# Changing a nanobody that binds a CIA30 family protein

The target is a CIA30 family protein from Pseudomonadota; the sequence shown may be one domain of it.

Target sequence: MQAEVSTENNGGFVQMALDLADGEALDASSYAGLEIEVFGNGERYNAHLRTTDTRLPWQAYRASFSAEPQWRRLLLPFSDFAPHRIDQPLRRDRLRRLGLVAIGRPFTAELCVARVALYRGDD

Starting nanobody, numbered sequentially along the chain shown: QVQLVESGGGLVQAGDSLRLSCAASGRYFEDLNLGWFRQAPGKERERVASISGIGGSTDYADSVKGRFTISRDNAKRTLYLQMNTLKPEDTAVYYCAAGYPFAGLYWGQGTQVTVSS

The predicted pose of the binder on its target:
């Protein structure tokens, strides 16, 4: 599965957002996590998952990864996404948006995303 | 949901210093990415300095590097811009901006800084 990618200029902070469903919830309850194919600048990034439960702008479920300066396939299990400013546990049946933002150098970050998909655990 | 109020502007001589403040309302100030922008007459608004919520990383426009310092005080919910060695070309309305990651920016009303030669 792939999602449509958009980039946002937020006051000089480099960030990228991907709608996982066209304004509706994506049901990923049968999947183990997200698979992303990225090329970065060696910095660390946060992945933000938003769901229909994240109603306020400060709420998200967050995981982190490093984006090497070569194409890599990375697995981001849903279990790695920790609640931020929200008491509701992550519910995988109502995903809306994935955001990627640099932690280290957020103003000079460079990240390319070739693919975003769901993956199954098969275990 | 965030309101921003700038203060500290004024009329000064070239070479002087000024310190701008921006008081923020709203929840989780420590999560906000913050910045100072300025707009001179007849020009577009430009970014002056930014400071991230996580890690407190800073970035500056080339025209102000070494002269201006951005800082934040999370306990006081306040953003600062220390402006040293002011030049006439620094004359502008200075705006505070804030945003949560992946959210839009909130803007203050602006404060005028005028640097006479």
């Amino acid at each position: 599965m792939q999602a449509e990618v958009s980039t946002e200029n937020n006051g000089g902070f480099v960030q990228m957002a991907l709608d996982l469903a066209d304004g509706e919830a994506l049901d990923a309850s049968s999947y183990a996590g997200l698979e992303i194919e990225v090329f970065g600048n060696g910095e660390r990034y946060n992945a933000h998952l938003r769901t229909t439960d994240t109603r306020l702008p400060w709420q998200a479920y967050r995981a982190s990864f490093s984006a090497e300066p070569q194409w890599r396939r990375l697995l981001l299990p849903f279990s790695d996404f920790a609640p931020h400013r929200i008491d509701q546990p992550l519910r995988r049946d109502r995903l809306r948006r994935l955001g990627l933002v640099a932690i280290g150098r957020p103003f000079t970050a460079e990240l390319c995303v070739a693919r975003v998909a769901l993956y199954r655990g098969d275990d | 949901q965030v309101q921003l109020v700038e203060s500290g502007g004024g009329l000064v001589q070239a070479g002087d210093s000024l310190r701008l403040s921006c008081a923020a309302s709203g929840r989780y100030f420590e999560d906000l990415n913050l910045g100072w922008f300025r707009q001179a007459p007849g020009k577009e608004r430009e970014r002056v300095a930014s400071i991230s919520g996580i890690g407190g990383s800073t970035d500056y426009a080339d025209s102000v590097k070494g002269r201006f310092t951005i800082s934040r005080d999370n306990a006081k919910r306040t953003l600062y811009l220390q402006m040293n060695t002011l030049k006439p070309e620094d004359t502008a309305v200075y705006y505070c901006a804030a945003g949560y990651p992946f959210a839009g920016l909130y803007w203050g009303q602006g404060t005028q800084v005028t640097v006479s030669s």

Every structure, contact and change in binding described here is a computer prediction, not a laboratory measurement.

## D31->E + I54->D + G99->R

What happens when three loop residues change together? In the starting design, D31 in CDR1 hydrogen-bonds to the target's H84 and forms a salt bridge with its R85. I54 in CDR2 sits at the edge of the target's N46, R62 and I103, and G99 in CDR3 has no steady contact.

Result: The variant ranks far lower, so the starting design remains the best design so far. E31 keeps both of D31's modelled partners, and R99 gains a salt bridge with the target's E8 and lies against its F13. D54 finds no steady partner. These contacts don't explain so large a drop, and the variant can't show which change is responsible.

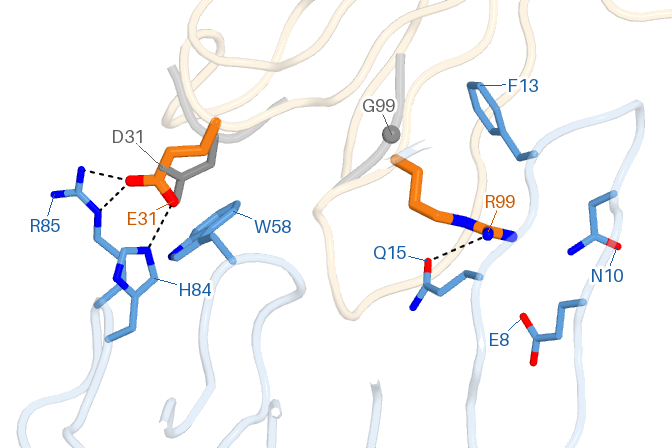
D31->E and G99->R near target residues E8, F13, H84 and R85, with the old side chains in gray, the new ones in orange and the target's residues in blue. Here and below, any dashes link polar atoms that lie close in one sampled model; the text follows the consensus of the predictions, so the two can differ.

## D31->E

What does the change at D31 do by itself? The aspartate's partners are the target's H84, through a hydrogen bond, and R85, through a salt bridge. Glutamate carries the same negative charge on a side chain one carbon longer.

Result: Predicted affinity falls steeply, and the change is not kept. The model no longer places the binder reliably, so there are no new contacts to read. Since the charge is unchanged, the extra length is the likely problem. This change alone is enough for a large loss.

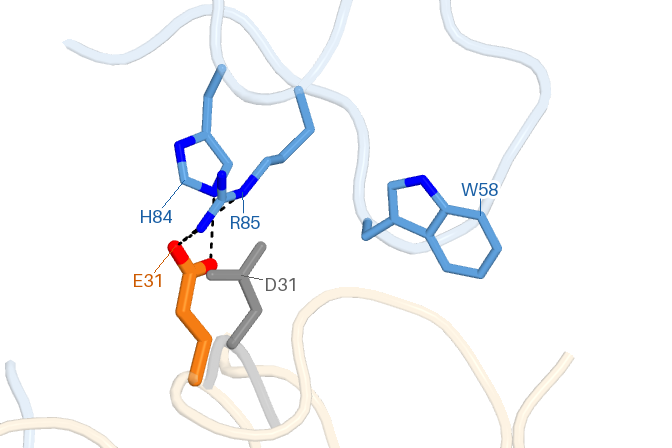
D31->E beside target residues W58, H84 and R85.

## F102->Y

Can the ring at F102 carry a hydroxyl? This CDR3 phenylalanine lies against the target's Q15, H48, G99, L100 and V101, and its backbone hydrogen-bonds to Q15.

Result: The variant ranks lower, though not drastically, and F102 stays. The backbone bond to Q15 survives, and the Y102 side chain hydrogen-bonds to the backbone of the target's G99 and L100. However, the whole pose shifts, and the binder's S57 loses its hydrogen bond to the backbone of the target's G104. Perhaps the added polar group is accommodated only by moving the binder.

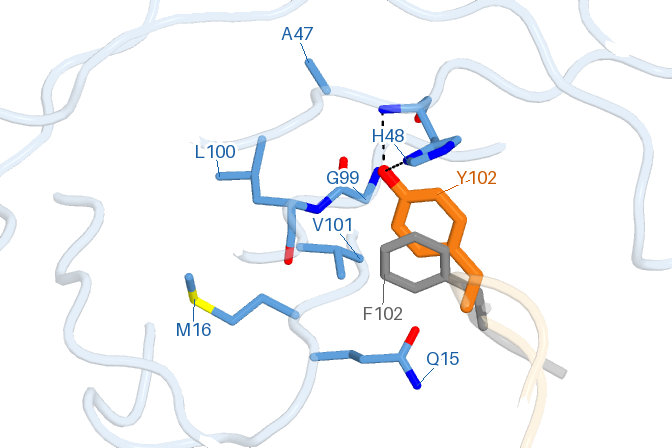
F102->Y among target residues Q15, H48, G99, L100 and V101.

## L34->M

Does it matter which greasy side chain sits at L34? This CDR1 leucine is at the margin of the interface, with only a slight contact to the target's F13.

Result: Predicted affinity is essentially unchanged, and the best design so far keeps L34. M34 has the same slight contact with F13, while the backbone of the binder's A103 gains a hydrogen bond to the target's N10. Leucine and methionine are similar in size and both nonpolar, which probably explains the small effect.

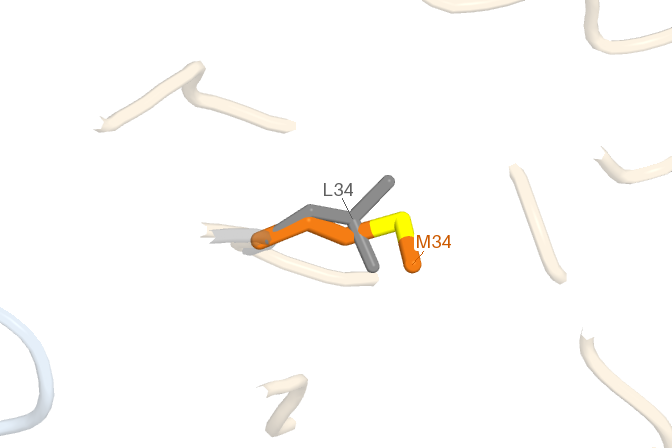
L34->M, with no target residue close enough to be drawn.

## D31->E + G99->R + A103->L

How does the longer acid at position 31 fare alongside two larger CDR3 side chains? D31 binds the target's H84 and R85, G99 has no steady partner, and A103 lightly meets the target's N10 and P57.

Result: The variant ranks far lower and is set aside. No dependable binding pose emerges, so the new side chains can't be assigned contacts. D31->E is already enough for a fall of this kind, so the result says little about G99->R or A103->L.

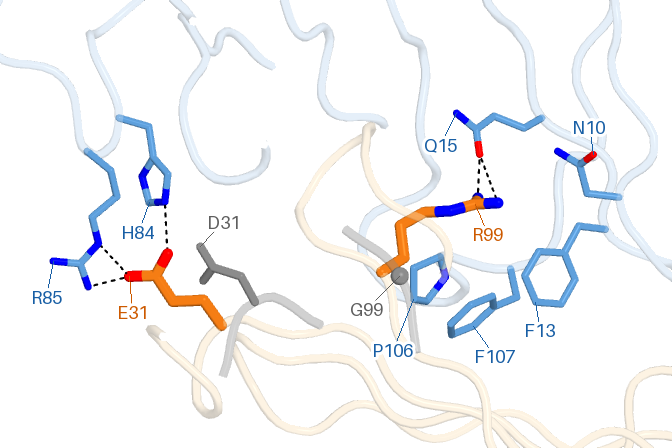
D31->E and G99->R near target residues F13, H84, R85, P106 and F107.

## Y28->R

Can a positive charge replace the aromatic ring at Y28? This CDR1 tyrosine rests against the target's W58 and R85.

Result: Predicted affinity drops sharply, and Y28 is retained. The model gives no trustworthy pose for the variant. A likely reason is repulsion, since the change puts an arginine where the target already presents one, R85.

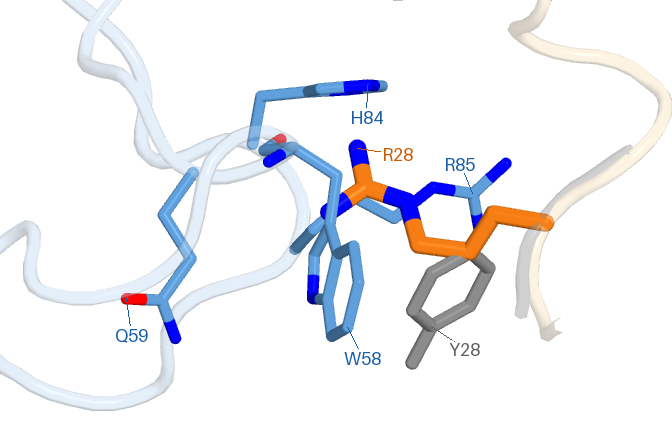
Y28->R, laid onto the earlier design's pose, near target residues W58, H84 and R85.

## D31->E + Y100->D + F102->D

What if acids occupy all three of these positions? D31 is paired with the target's H84 and R85. In CDR3, Y100 lies on the target's P57 and W58, while F102 covers Q15, H48, G99, L100 and V101.

Result: The variant ranks far lower, and none of its changes carries forward. Its placement on the target is too uncertain to interpret. D31->E alone could account for the loss, so the separate effects of aspartate at positions 100 and 102 remain unknown.

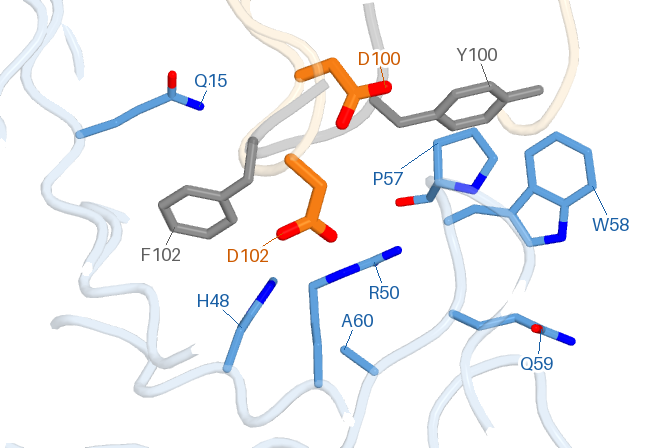
Y100->D and F102->D near target residues Q15, H48, P57 and W58.

## N33->F + S50->F + A103->Y

Is there space for three aromatic rings here? N33 in CDR1 and S50 in CDR2 both touch the target's F13, and A103 in CDR3 has light contact with the target's N10 and P57.

Result: Predicted affinity falls by a large margin, and the best design so far is unchanged. The computed complex has no well-defined pose. Crowding is a reasonable suspicion, because every change adds considerable bulk, but the variant doesn't reveal which one does the harm.

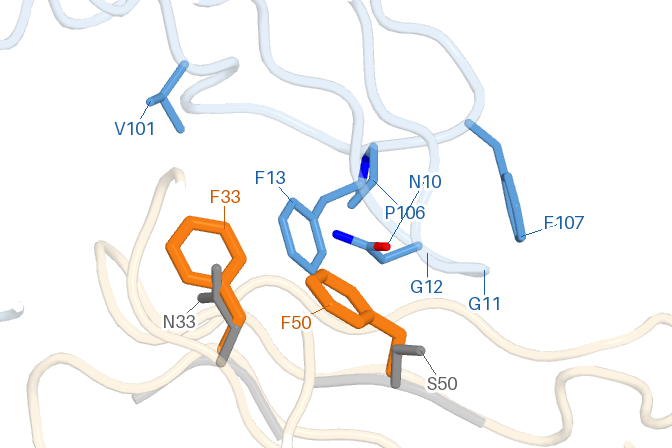
N33->F and S50->F near target residues F13, P106 and F107.

## F102->R

How does position 102 respond to a long, positively charged side chain? F102 lies across the target's Q15, H48, G99, L100 and V101, with the target's R50 and R97 in the neighborhood.

Result: The variant ranks far lower, and F102 remains. The model can't settle on a position for the binder. Like charges probably repel here, as R102 would approach two target arginines.

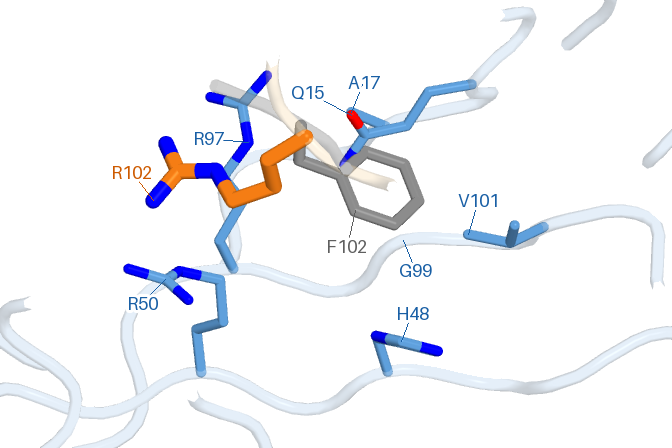
F102->R near target residues Q15, H48, R50, R97 and G99.

## P101->N

Does P101 need to be nonpolar? This CDR3 proline sits against the target's H48.

Result: Predicted affinity falls steeply, and the proline stays. No reliable arrangement is predicted, so the contacts of N101 are unknown. Replacing a nonpolar ring with a polar amide probably weakens the packing in this part of the interface.

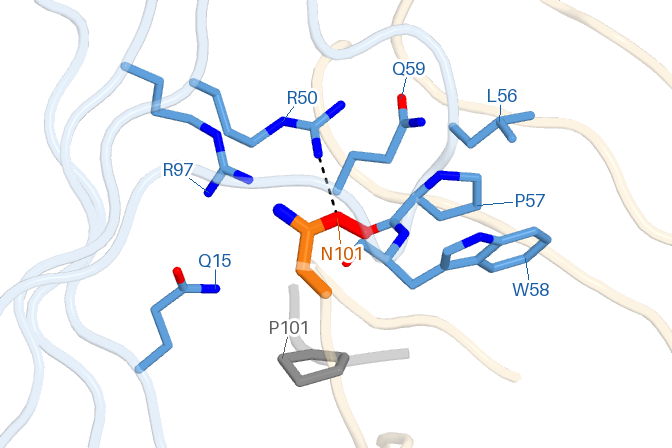
P101->N near target residues Q15, R50, P57 and W58.

## G99->R + P101->L + A103->L

What do three larger side chains do when they enter CDR3 together? G99 has no steady contact, P101 touches the target's H48, and A103 only lightly meets N10 and P57.

Result: The variant ranks higher and becomes the best design so far, carrying all three changes forward. R99 lies against the target's F13 and F107, and its side chain hydrogen-bonds to the backbone of P106. L101 covers H48, W58 and A60, while L103 reaches R50 and P57. The pose also shifts, moving the binder's N33 from F13 to P106 and F107. The added surface along CDR3 probably helps, but the gain belongs to the set.

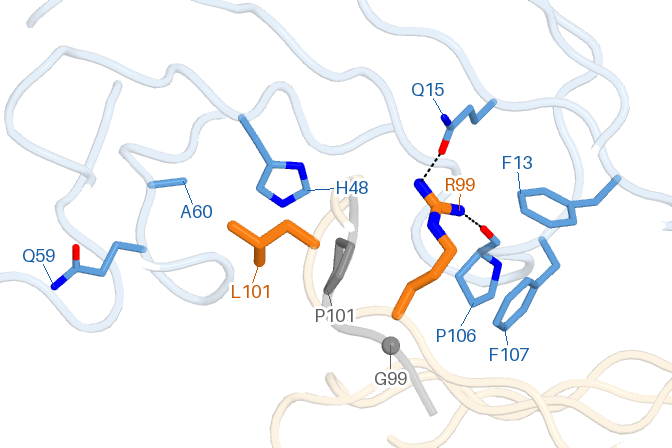
G99->R and P101->L near target residues F13, H48, A60, P106 and F107.

## G55->D

Can a CDR2 glycine with no steady target contact be put to use? G55 is near the target's I103 and G104 but has no side chain to offer them.

Result: Predicted affinity rises, and D55 joins the best design so far. D55 now touches the target's I103. Its neighbors also engage: the S52 side chain hydrogen-bonds to the backbone of I103 and meets G104, and I54 lies against I103. The benefit may come largely from this closer fit of the whole loop.

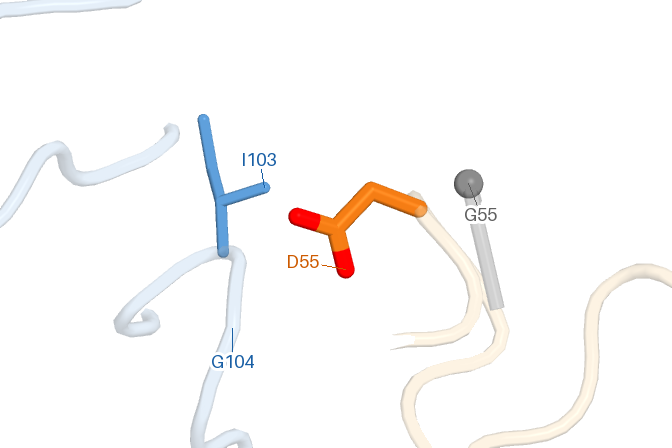
G55->D near target residues I103 and G104.

## Y28->M

Will a flexible, nonpolar side chain serve at Y28? The tyrosine still rests on the target's W58 and R85.

Result: The variant ranks far lower, and Y28 stays. M28 touches the same two target residues, yet the binder's F37 loses contact with G12 and F13, and its R45 loses G11. What M28 lacks is an aromatic ring, which is probably what the tyrosine contributes beside W58 and R85.

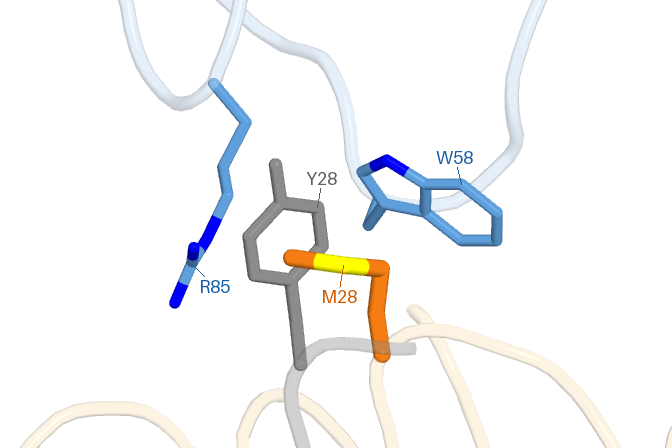
Y28->M near target residues W58 and R85.

## Y106->F

Is the hydroxyl of Y106 needed? This residue, at the end of CDR3, only grazes the target's P57.

Result: The ranking hardly moves, and Y106 is kept. F106 has no steady contact with the target. The original contact was slight, so losing the hydroxyl probably costs little.

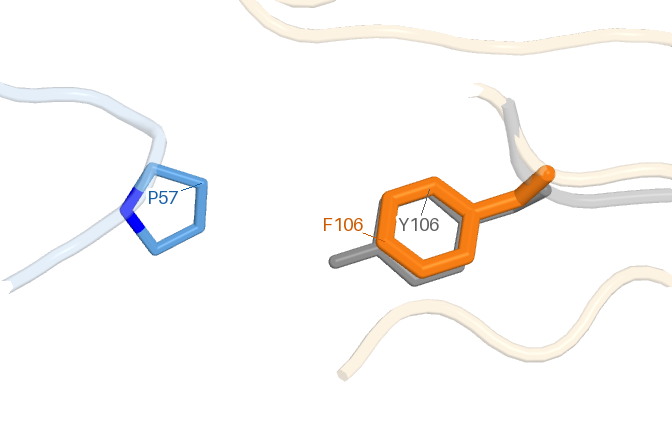
Y106->F near target residue P57.

## S57->N + L101->Q + L105->W

What follows from altering CDR2 and CDR3 at once? In the best design so far, S57 touches the target's G104, L101 covers H48, W58 and A60, and L105 lies against F13.

Result: Predicted affinity falls sharply, and all three changes are dropped. Q101 still meets H48, and its side chain hydrogen-bonds to the backbone of the target's P57, W58 and Q59. W105 gains a hydrogen bond to N10, while N57 makes only marginal contact. Meanwhile the pose shifts, and the binder's N33 leaves P106 and F107. The new polar contacts evidently don't make up for what is lost, though no single change can be blamed.

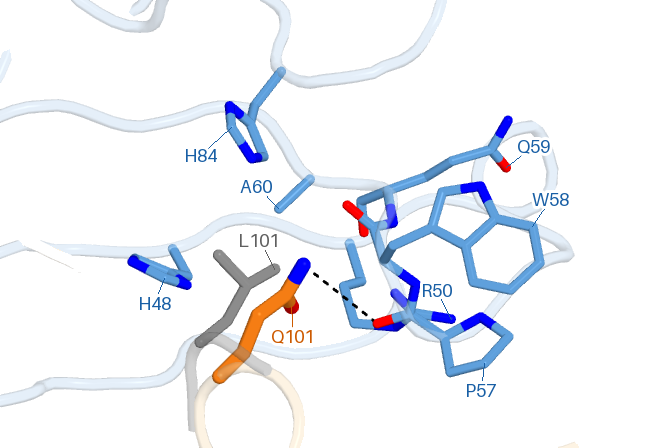
L101->Q near target residues H48, P57, W58, Q59 and A60.

## S52->T

Can S52 take one more methyl group while keeping its hydroxyl? Its side chain hydrogen-bonds to the backbone of the target's I103, and it also touches G104 and P106.

Result: The variant ranks far lower, and serine remains. T52 still touches G104 and P106 but loses the hydrogen bond to I103. Elsewhere, the binder's D31 loses its hydrogen bond to H84, and I54 comes away from I103. The additional methyl probably crowds a tight spot.

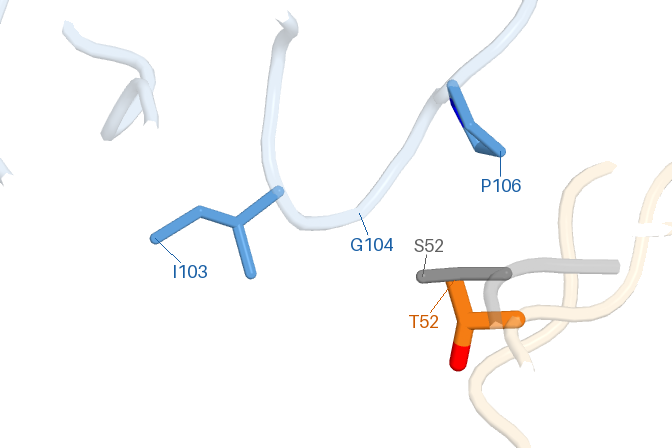
S52->T near target residues I103, G104 and P106.

## S52->L

And if S52 gives way to a larger, fully nonpolar side chain? The serine's hydrogen bond to the backbone of I103 and its contacts with the target's G104 and P106 are all at stake.

Result: Predicted affinity falls by a wide margin, and S52 is retained. The predicted pose is too unsure to yield contacts. Leucine is bulkier than serine and has no hydroxyl to replace the hydrogen bond, which together may explain the loss.

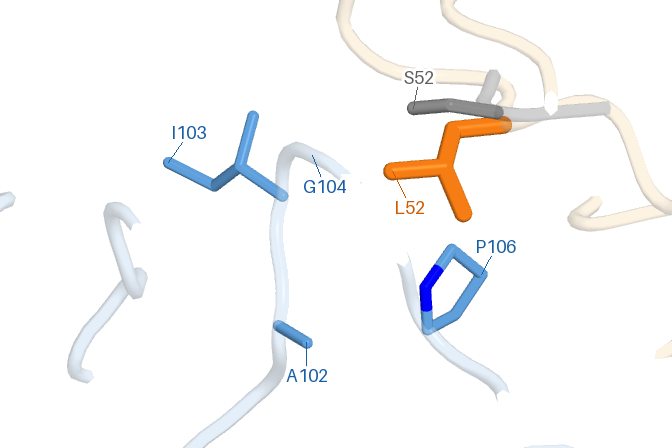
S52->L near target residues I103, G104 and P106.

## F102->E

What does a negative charge do at position 102? In the best design so far, F102 lies against the target's A17, H48, R50, R97, L98 and G99.

Result: The variant ranks higher, and E102 enters the best design so far. It forms a salt bridge with the target's R50 and a hydrogen bond with H48, while still touching G99. Some nonpolar contact disappears, including that between the binder's L101 and the target's A60. Opposite charges meeting at R50 are the likely source of the gain.

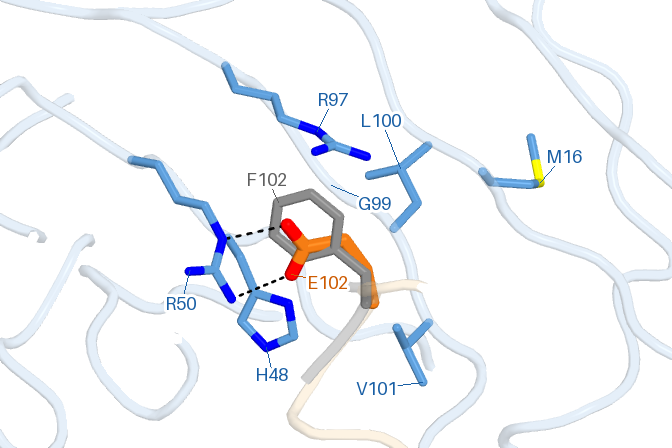
F102->E near target residues H48, R50, R97 and G99.

## D31->I

Can a nonpolar side chain stand in for D31? The aspartate still holds its hydrogen bond to the target's H84 and its salt bridge with R85.

Result: The variant ranks far lower, and D31 stays. No dependable pose is found. Isoleucine has no charge to pair with R85 and can't hydrogen-bond to H84 through its side chain, which is probably why it fails to substitute.

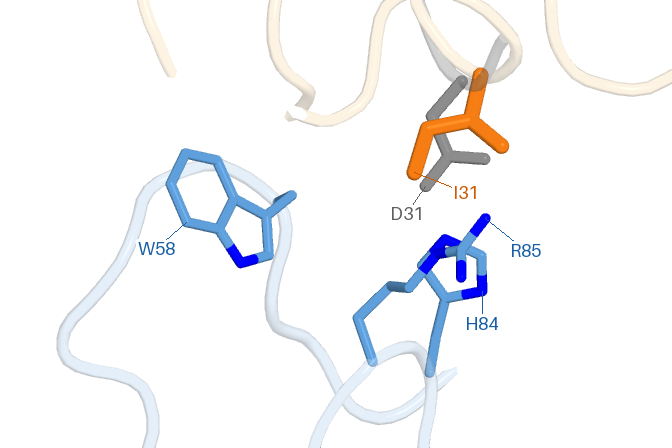
D31->I, laid onto the earlier design's pose, near target residues W58, H84 and R85.

## The overall best design

Which design comes out on top? It is the one carrying G55->D, G99->R, P101->L, F102->E and A103->L. It ranks far higher than the starting design, and its interface is predicted with confidence.

Final nanobody sequence: QVQLVESGGGLVQAGDSLRLSCAASGRYFEDLNLGWFRQAPGKERERVASISGIDGSTDYADSVKGRFTISRDNAKRTLYLQMNTLKPEDTAVYYCAARYLELGLYWGQGTQVTVSS

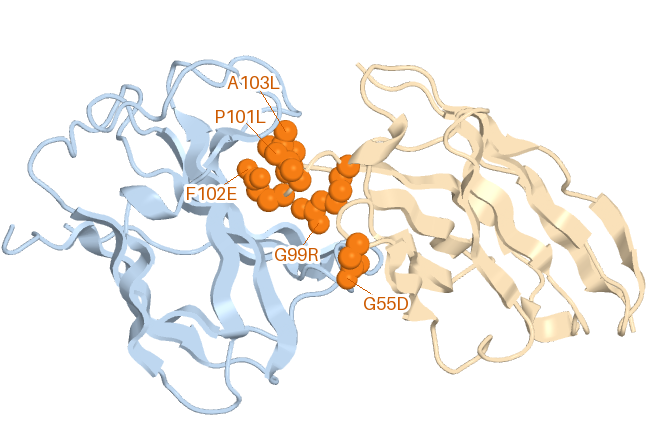
The whole final complex, with the target in pale blue, the binder in pale orange and the side chains that differ from the start as orange spheres.

## What does this target want from a binder?

In CDR1, the predictions favor an aspartate at position 31, facing the target's H84 and R85. Neither a longer acid nor a nonpolar residue replaces it. They also favor an aromatic tyrosine at position 28, against W58 and R85, where both arginine and methionine rank far lower.

In CDR2, they favor a small serine at position 52, bonded to the backbone of I103, since even one extra methyl is costly. Aspartate at position 55 helps the same loop engage I103.

In CDR3, position 102 lies near the target's R50 and R97. Glutamate is favored over phenylalanine there, tyrosine ranks below phenylalanine, and arginine is best avoided. Arginine at 99 and leucines at 101 and 103 are favored as a set; their separate shares are unknown. Asparagine at 101 ranks far lower by itself, which supports a nonpolar residue there.

Large aromatics at 33, 50 and 103 look risky, but they were tried only together. Positions 34 and 106 appear tolerant of the similar residues tested, so they offer little leverage. Overall, the predictions favor matching charge to the target's arginines, keeping tight spots small and filling the CDR3 surface with side chains that reach the target.